# Mutating a minibinder against a bacterial methylated-DNA--protein-cysteine methyltransferase

Target sequence: MKILHIDSKIGGLEIIEESDFITNLSFLRYKELIKNDCTPLLKETKRQIDAYFEGKLKVFDLPLKLDGSDFRIKVLKALQEIPYGEVVSYKDIALKIGNEKASRAVGMANNKNKIPIIIPCHRVIGKSGKLVGYGGGLDIKTYLLNMEQYYLGLQPQ

Starting binder: SIKELMKRLAEILEEQSKVYGADQRESVKLARQIAKEAIEEGLSPEEARRELIAGYREVLEEFREKGMSEDAYKYSLGNFIMNLDPYLEENQ

Backbone model:
């Protein structure tokens, strides 16, 4: 298990690699950055995350390890298909995975995403467009959504 | 004053937080004005970011004491910080 802490505009991030796959991204916020493992994959992951926060990367290309039930994995894969700067509802994801009545369960799977940002769970919004349910907190979710709008040139003048 | 602008912004962002995609024109304008005034007072971009985030948290605590929801508080903070960053980076 290899662990890297990186700084970002939203505070510290913890990245975990296991067996040549990224398994976790965690929000450290302003906690001290103390882990500095170095692997080719962690270095590339940092490069992509830095580029994302600079508006230079809109699609992550990294080997990820997805864990959980078949349902959770279907949800996570559907999240990966949400385009940069777009949002969808939990119902939209439930429809996409062929279980239109599973919106609540989709919300739970979305909130337990172990690799946020890279798997864009922040791009799912609640009923009537309400921002709800984000494992990293609504301040981070709001930042990421607004940043994506800004770099697409969609933020008002 | 910057604090007065922050209080006005907090009022706007509390209303704006109720639905994704609400009109952001006034809140973006105010956030840019706050950042501009901090730079004009002689703060470096890094100093301005740190001080403005801290000051805005203090303003939001006053609103939370008066009943602002935790969701609105967090929305407002994330919105403010994002609107500062592009402006402060352009002024380095």
């Amino acid at each position: 298990m290899k662990i890297l802490h990186i700084d970002s505009k939203i505070g510290g991030l913890e990245i975990i690699e296991e067996s040549d796959f990224i398994t976790n991204l965690s929000f450290l916020r302003y906690k001290e950055l103390i882990k500095n493992d170095c692997t080719p994959l962690l270095k590339e992951t940092k490069r992509q995350i830095d580029a994302y926060f600079e508006g230079k990367l809109k699609v992550f290309d990294l080997p990820l390890k997805l864990d959980g039930s078949d349902f959770r994995i279907k949800v996570l894969k559907a999240l990966q298909e949400i385009p940069y700067g777009e949002v969808v509802s939990y119902k939209d994801i439930a429809l996409k995975i062929g279980n239109e009545k599973a919106s609540r369960a989709v919300g739970m799977a979305n909130n337990k995403n172990k690799i946020p940002i890279i798997i864009p769970c922040h791009r799912v919004i609640g009923k009537s467009g309400k921002l709800v349910g984000y494992g990293g907190g609504l301040d981070i979710k709001t930042y990421l959504l607004n940043m994506e709008q800004y770099y697409l040139g969609l933020q008002p003048q | 004053s910057i604090k007065e602008l922050m209080k006005r912004l907090a009022e706007i962002l509390e209303e704006q937080s109720k639905v994704y995609g609400a009109d952001q024109r006034e809140s973006v304008k105010l956030a840019r004005q706050i950042a501009k005034e901090a730079i004009e007072e002689g703060l470096s971009p890094e100093e301005a970011r740190r001080e403005l985030i801290a000051g805005y948290r203090e303003v939001l605590e006053e609103f939370r004491e008066k009943g602002m929801s935790e969701d609105a508080y967090k929305y407002s903070l994330g919105n403010f910080i994002m609107n500062l960053d592009p402006y402060l980076e352009e002024n380095q």

All structures and binding effects described here were computed, and none was measured.

## Helix 4 and the region around the Y20 loop

The first mutant, K74→Q in binder helix 4, was expected to reduce affinity sharply. K74 had rested against target L138 and D139, whereas the glutamine mutant could not be placed reliably on the target. Losing a positive charge beside the acidic D139 was a plausible cause. The starting binder remained the working design.

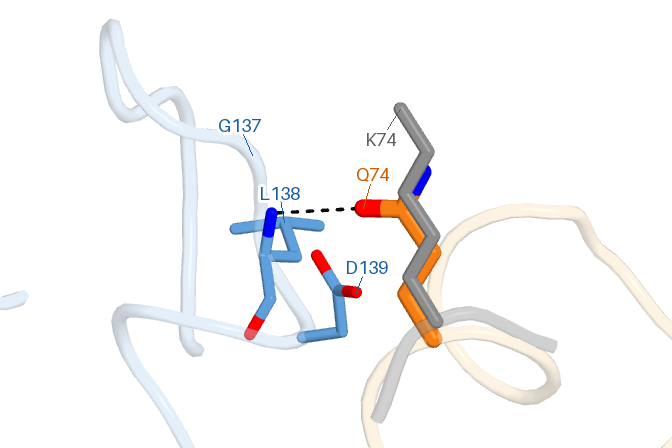
K74→Q beside target L138 and D139, with the old side chain gray, the new one orange and target residues blue. Throughout, dashed lines are the polar contacts of just the one model drawn; the text counts only contacts that most of the models share.

P86→I, farther along helix 4, was superior by the score and entered the working design. Like proline, isoleucine lay against target Y150. Binder Q24, E89 and E90 gained hydrogen bonds to target N146, Y151 and Y150, respectively, while binder M82 lost its contact with Y150. Proline cannot donate a backbone hydrogen bond, so replacing it may have made the helix more regular and repositioned its neighbors.

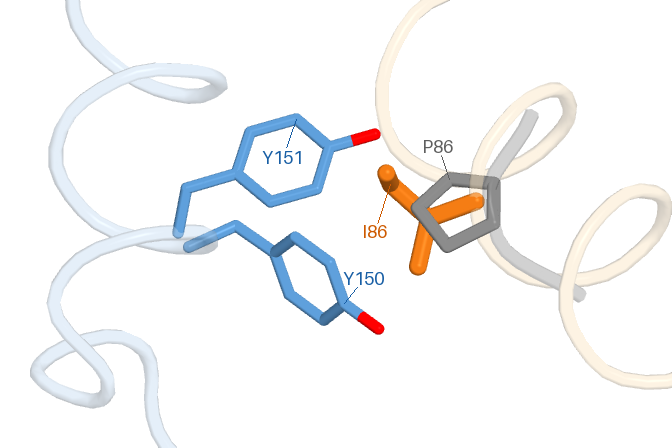
P86→I with target Y150 and Y151.

In helix 2, Q24→K was far inferior by the score. Glutamine had formed the new hydrogen bond to target N146, and with lysine no dependable complex emerged. An amide can both donate and accept hydrogen bonds, so the longer, charged lysine, which only donates, probably made a poor substitute.

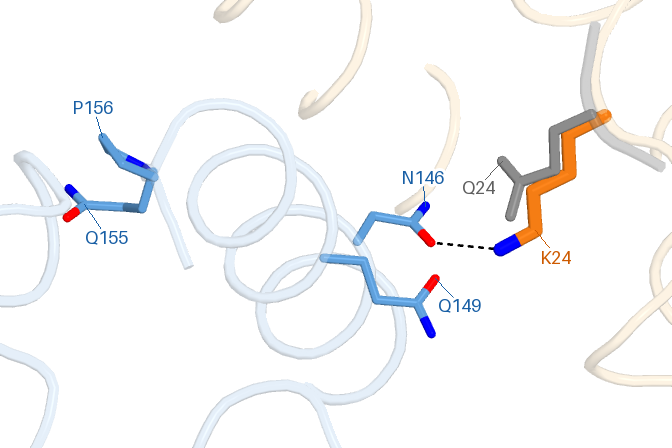
Q24→K near target N146, Q149, Q155 and P156.

A large reduction in affinity was predicted for the loop mutation Y20→M. Tyrosine had nestled against target V87, I125, L131 and L145, its backbone hydrogen-bonded to that of target G129. The mutant's placement was uncertain, suggesting that flexible methionine could not stand in for a broad ring on this hydrophobic patch.

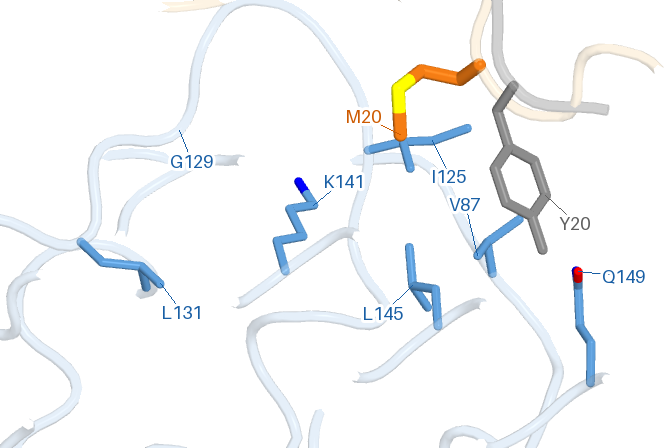
Y20→M among target V87, I125, G129, L131 and L145.

E90→F, near the end of helix 4, was much inferior to the working design by the score. Glutamate had hydrogen-bonded to target Y150. Phenylalanine has no polar group to keep that bond, which may explain why no clear binding mode was found.

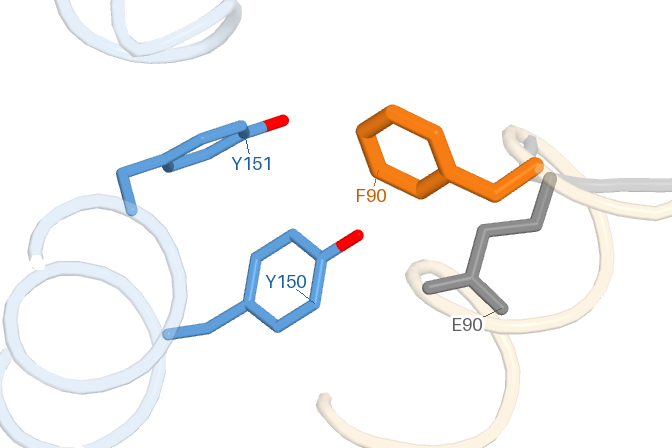
E90→F laid onto the earlier design's pose, with target Y150 and Y151.

The charge reversal K74→E was expected to reduce affinity greatly. Glutamate still touched target L138 and D139 and added a hydrogen bond to the L138 backbone, but it brought a negative charge close to D139. Binder Q24 also lost its bond to target N146. Together with K74→Q, this pointed to a preference for positive charge here.

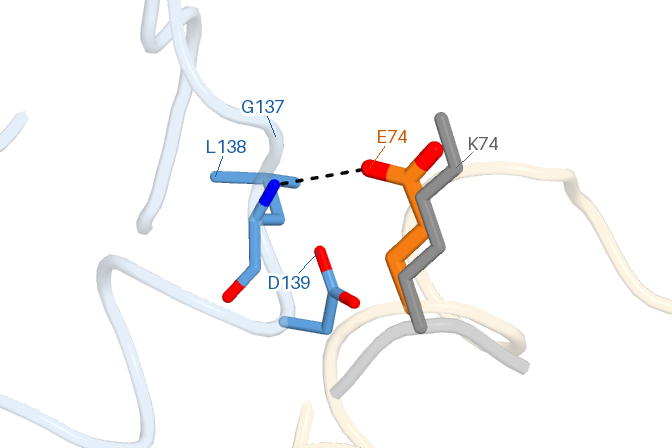
K74→E beside target G137, L138 and D139.

With D85→P in helix 4, the design became far inferior by the score. Aspartate had both leaned on target Y143 and hydrogen-bonded to it, and the mutant had no well-defined position on the target. Proline removed the bonding group and probably distorted the helix as well.

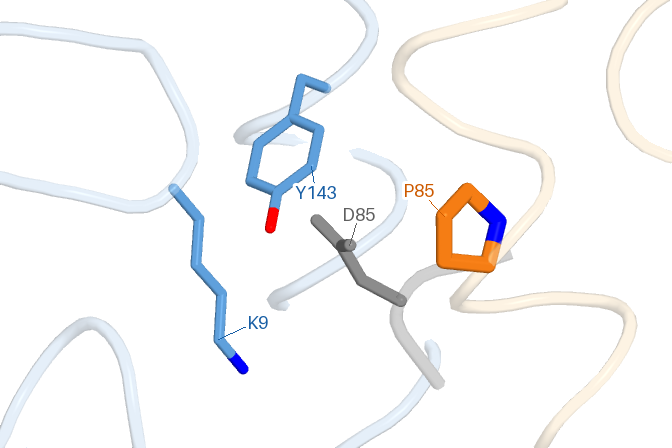
D85→P with target K9 and Y143.

Q24→I was predicted to reduce affinity substantially. Isoleucine's side chain cannot reproduce glutamine's hydrogen bond to target N146, and the modelled complex was unreliable. Since charged and hydrophobic replacements had both fared badly, the amide itself seemed important.

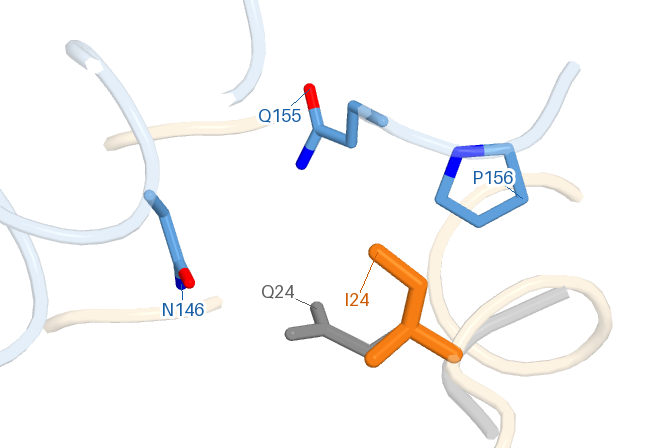
Q24→I superimposed on the earlier design's pose, near target N146, Q155 and P156.

The loop mutation V19→L left predicted affinity essentially unchanged. Leucine touched target G129 just as valine had, so the extra carbon apparently found nothing further to engage. The working design kept valine.

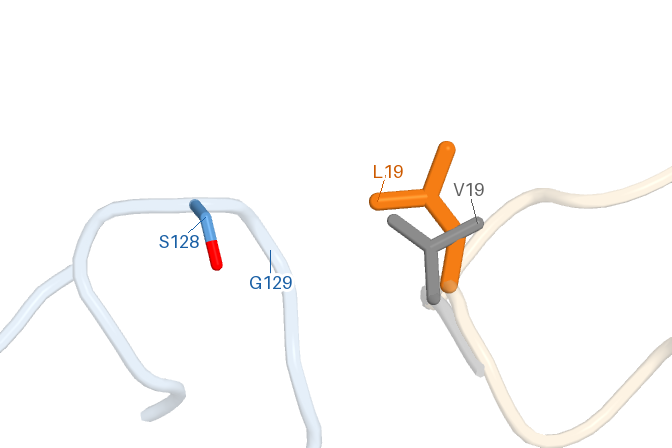
V19→L next to target S128 and G129.

## Along the target's C-terminal helix and tail

G78→V, in binder helix 4, was markedly inferior by the score. Glycine had only grazed target D139, T142 and Y143, yet valine left the binding geometry unresolved. The lack of a side chain probably let the two helices approach closely, leaving no room for a branched residue.

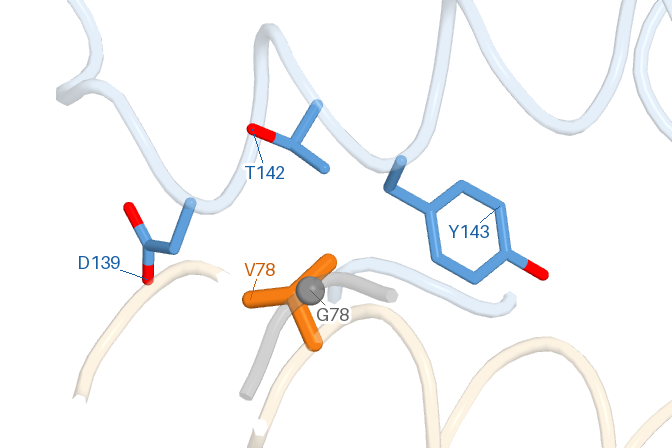
G78→V facing target D139, T142 and Y143.

In the same helix, N83→H was expected to reduce affinity steeply. Asparagine made only glancing contact with target Q155 in the working design, and the histidine mutant yielded no trustworthy complex. So slight a contact did not explain so large an effect.

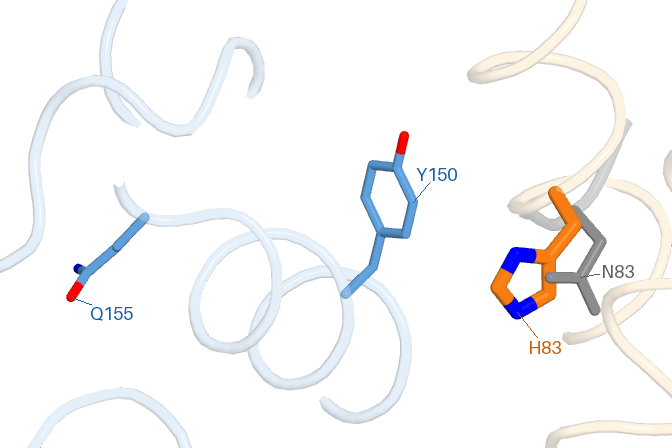
N83→H with target Y150 and Q155.

The E90→W mutant was far inferior by the score. Glutamate's hydrogen bond to target Y150 gave way to an uncertain arrangement of the two proteins. As with phenylalanine, an aromatic ring near this tyrosine seemed no replacement for a hydrogen-bond acceptor.

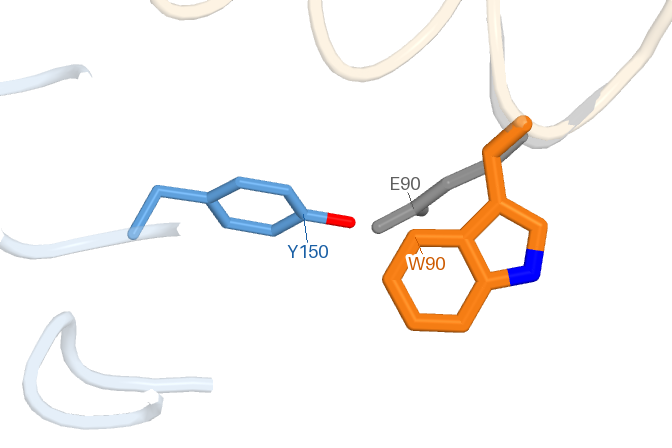
E90→W overlaid on the earlier design's pose, beside target Y150.

For R25→F in helix 2, the prediction was a large reduction in affinity. Arginine had lain against target P156, and the mutant could not be positioned with confidence. Aromatic rings often pair well with proline, so this contact alone did not account for the result.

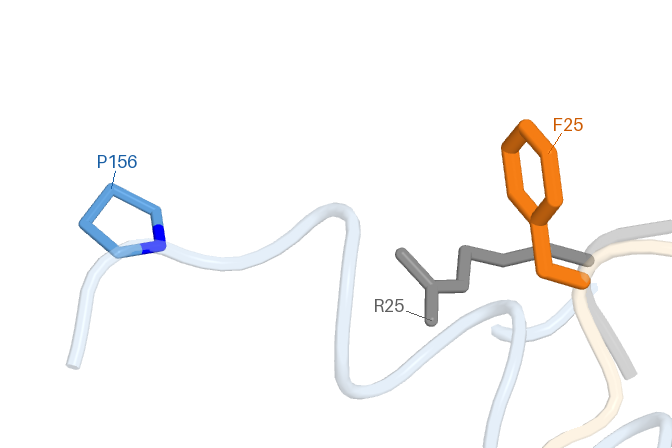
R25→F next to target P156.

M82→S in helix 4 was also expected to reduce affinity greatly. Methionine had reached across target Y143, N146 and M147, but serine produced no convincing complex. A short, polar side chain presumably left this largely hydrophobic surface uncovered.

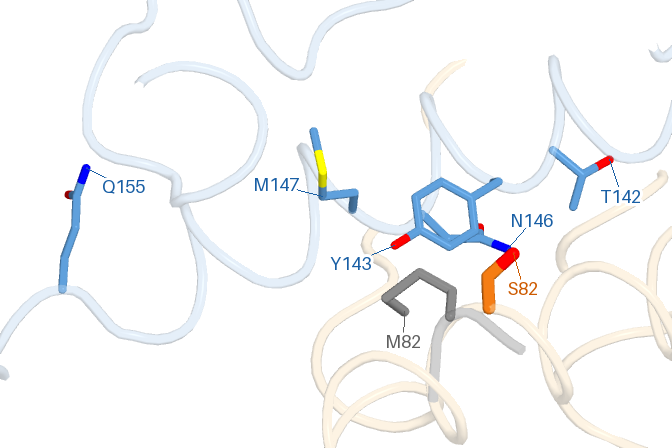
M82→S among target T142, Y143, N146 and M147.

Y75→F, which removed just a hydroxyl from helix 4, was much inferior by the score. Tyrosine had sat against target L131 and T142, and phenylalanine left the binder's placement in doubt. No hydrogen bond from that hydroxyl to the target had been seen, so the contacts offered no clear explanation.

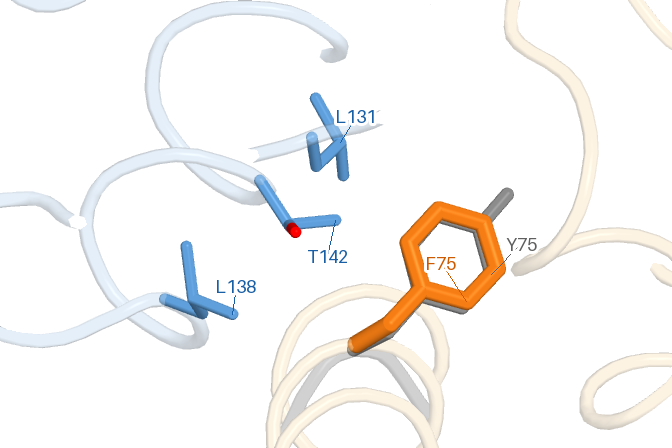
Y75→F with target L131, L138 and T142.

## The K9 loop, the Y143 patch and binder helix 1

In helix 3, R49→Q was predicted to reduce affinity severely. Arginine had donated a hydrogen bond to the backbone of target K9, and no reliable binding mode appeared with glutamine. The shorter side chain may have been unable to span the gap.

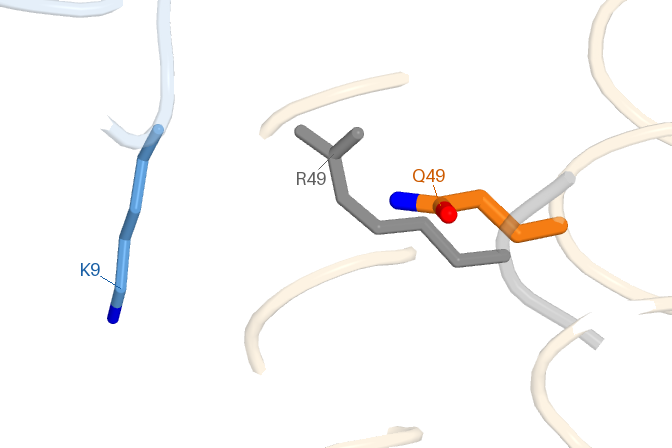
R49→Q near target K9.

M82→F was expected to enhance affinity, and it joined P86→I in the working design. Phenylalanine kept methionine's contacts with target Y143, N146 and M147 and also reached Y150, although binder E89 lost its hydrogen bond to target Y151. Read alongside M82→S, this suggested that the site rewarded a large hydrophobic side chain able to fill the space between the two tyrosines, Y143 and Y150.

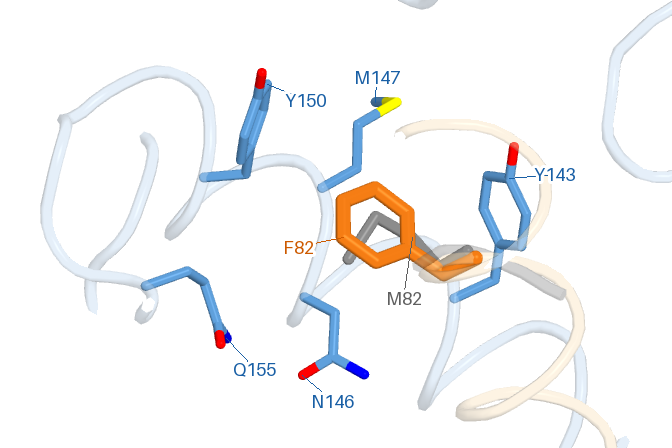
M82→F among target Y143, N146, M147 and Y150.

L13→D in helix 1 was inferior by the score and was not kept. Neither residue made consistent contact with the target. Elsewhere, binder N79 gained a hydrogen bond to target N146, binder Q24 lost its own, and binder V19 parted from target G129. Replacing leucine with a charged residue may have disturbed the binder's internal packing and shifted the interface indirectly.

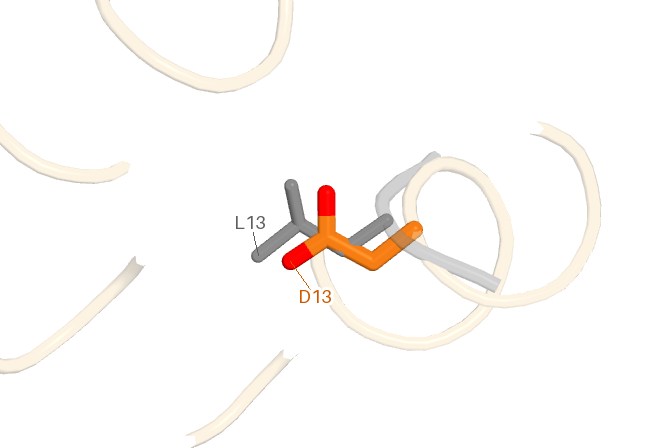
L13→D, with no target residue close enough to be drawn.

## The interface as a whole

The best design carried P86→I and M82→F. It was far superior to the starting binder by the score, and its interface was predicted with confidence.

Final binder: SIKELMKRLAEILEEQSKVYGADQRESVKLARQIAKEAIEEGLSPEEARRELIAGYREVLEEFREKGMSEDAYKYSLGNFIFNLDIYLEENQ

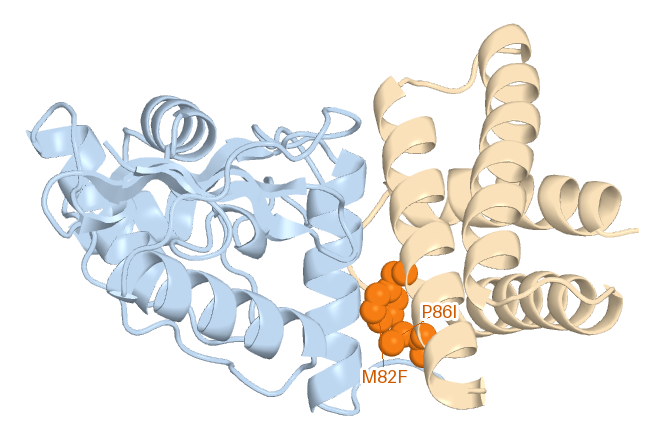
The final complex, with the target pale blue, the binder pale orange and side chains that differ from the start as orange spheres.

The predictions favored a binder helix lying closely along the target's C-terminal helix, with a large hydrophobic ring at binder position 82, isoleucine rather than proline at 86, and glycine at 78. They also favored tyrosine at binder positions 20 and 75, against the target's hydrophobic surface around I125 and L131.

Around this core, the preferred binder side chains were polar: positive K74 beside target D139, the Q24 amide at target N146, acidic D85 and E90 at target Y143 and Y150, and the long R49 at the backbone of target K9. Binder R25 and N83 were best retained for less evident reasons, while position 19 accepted valine or leucine. The predictions argued against proline in helix 4, negative charge at binder positions 13 and 74, a small polar residue at 82, and trading hydrogen-bonding groups for hydrophobic bulk.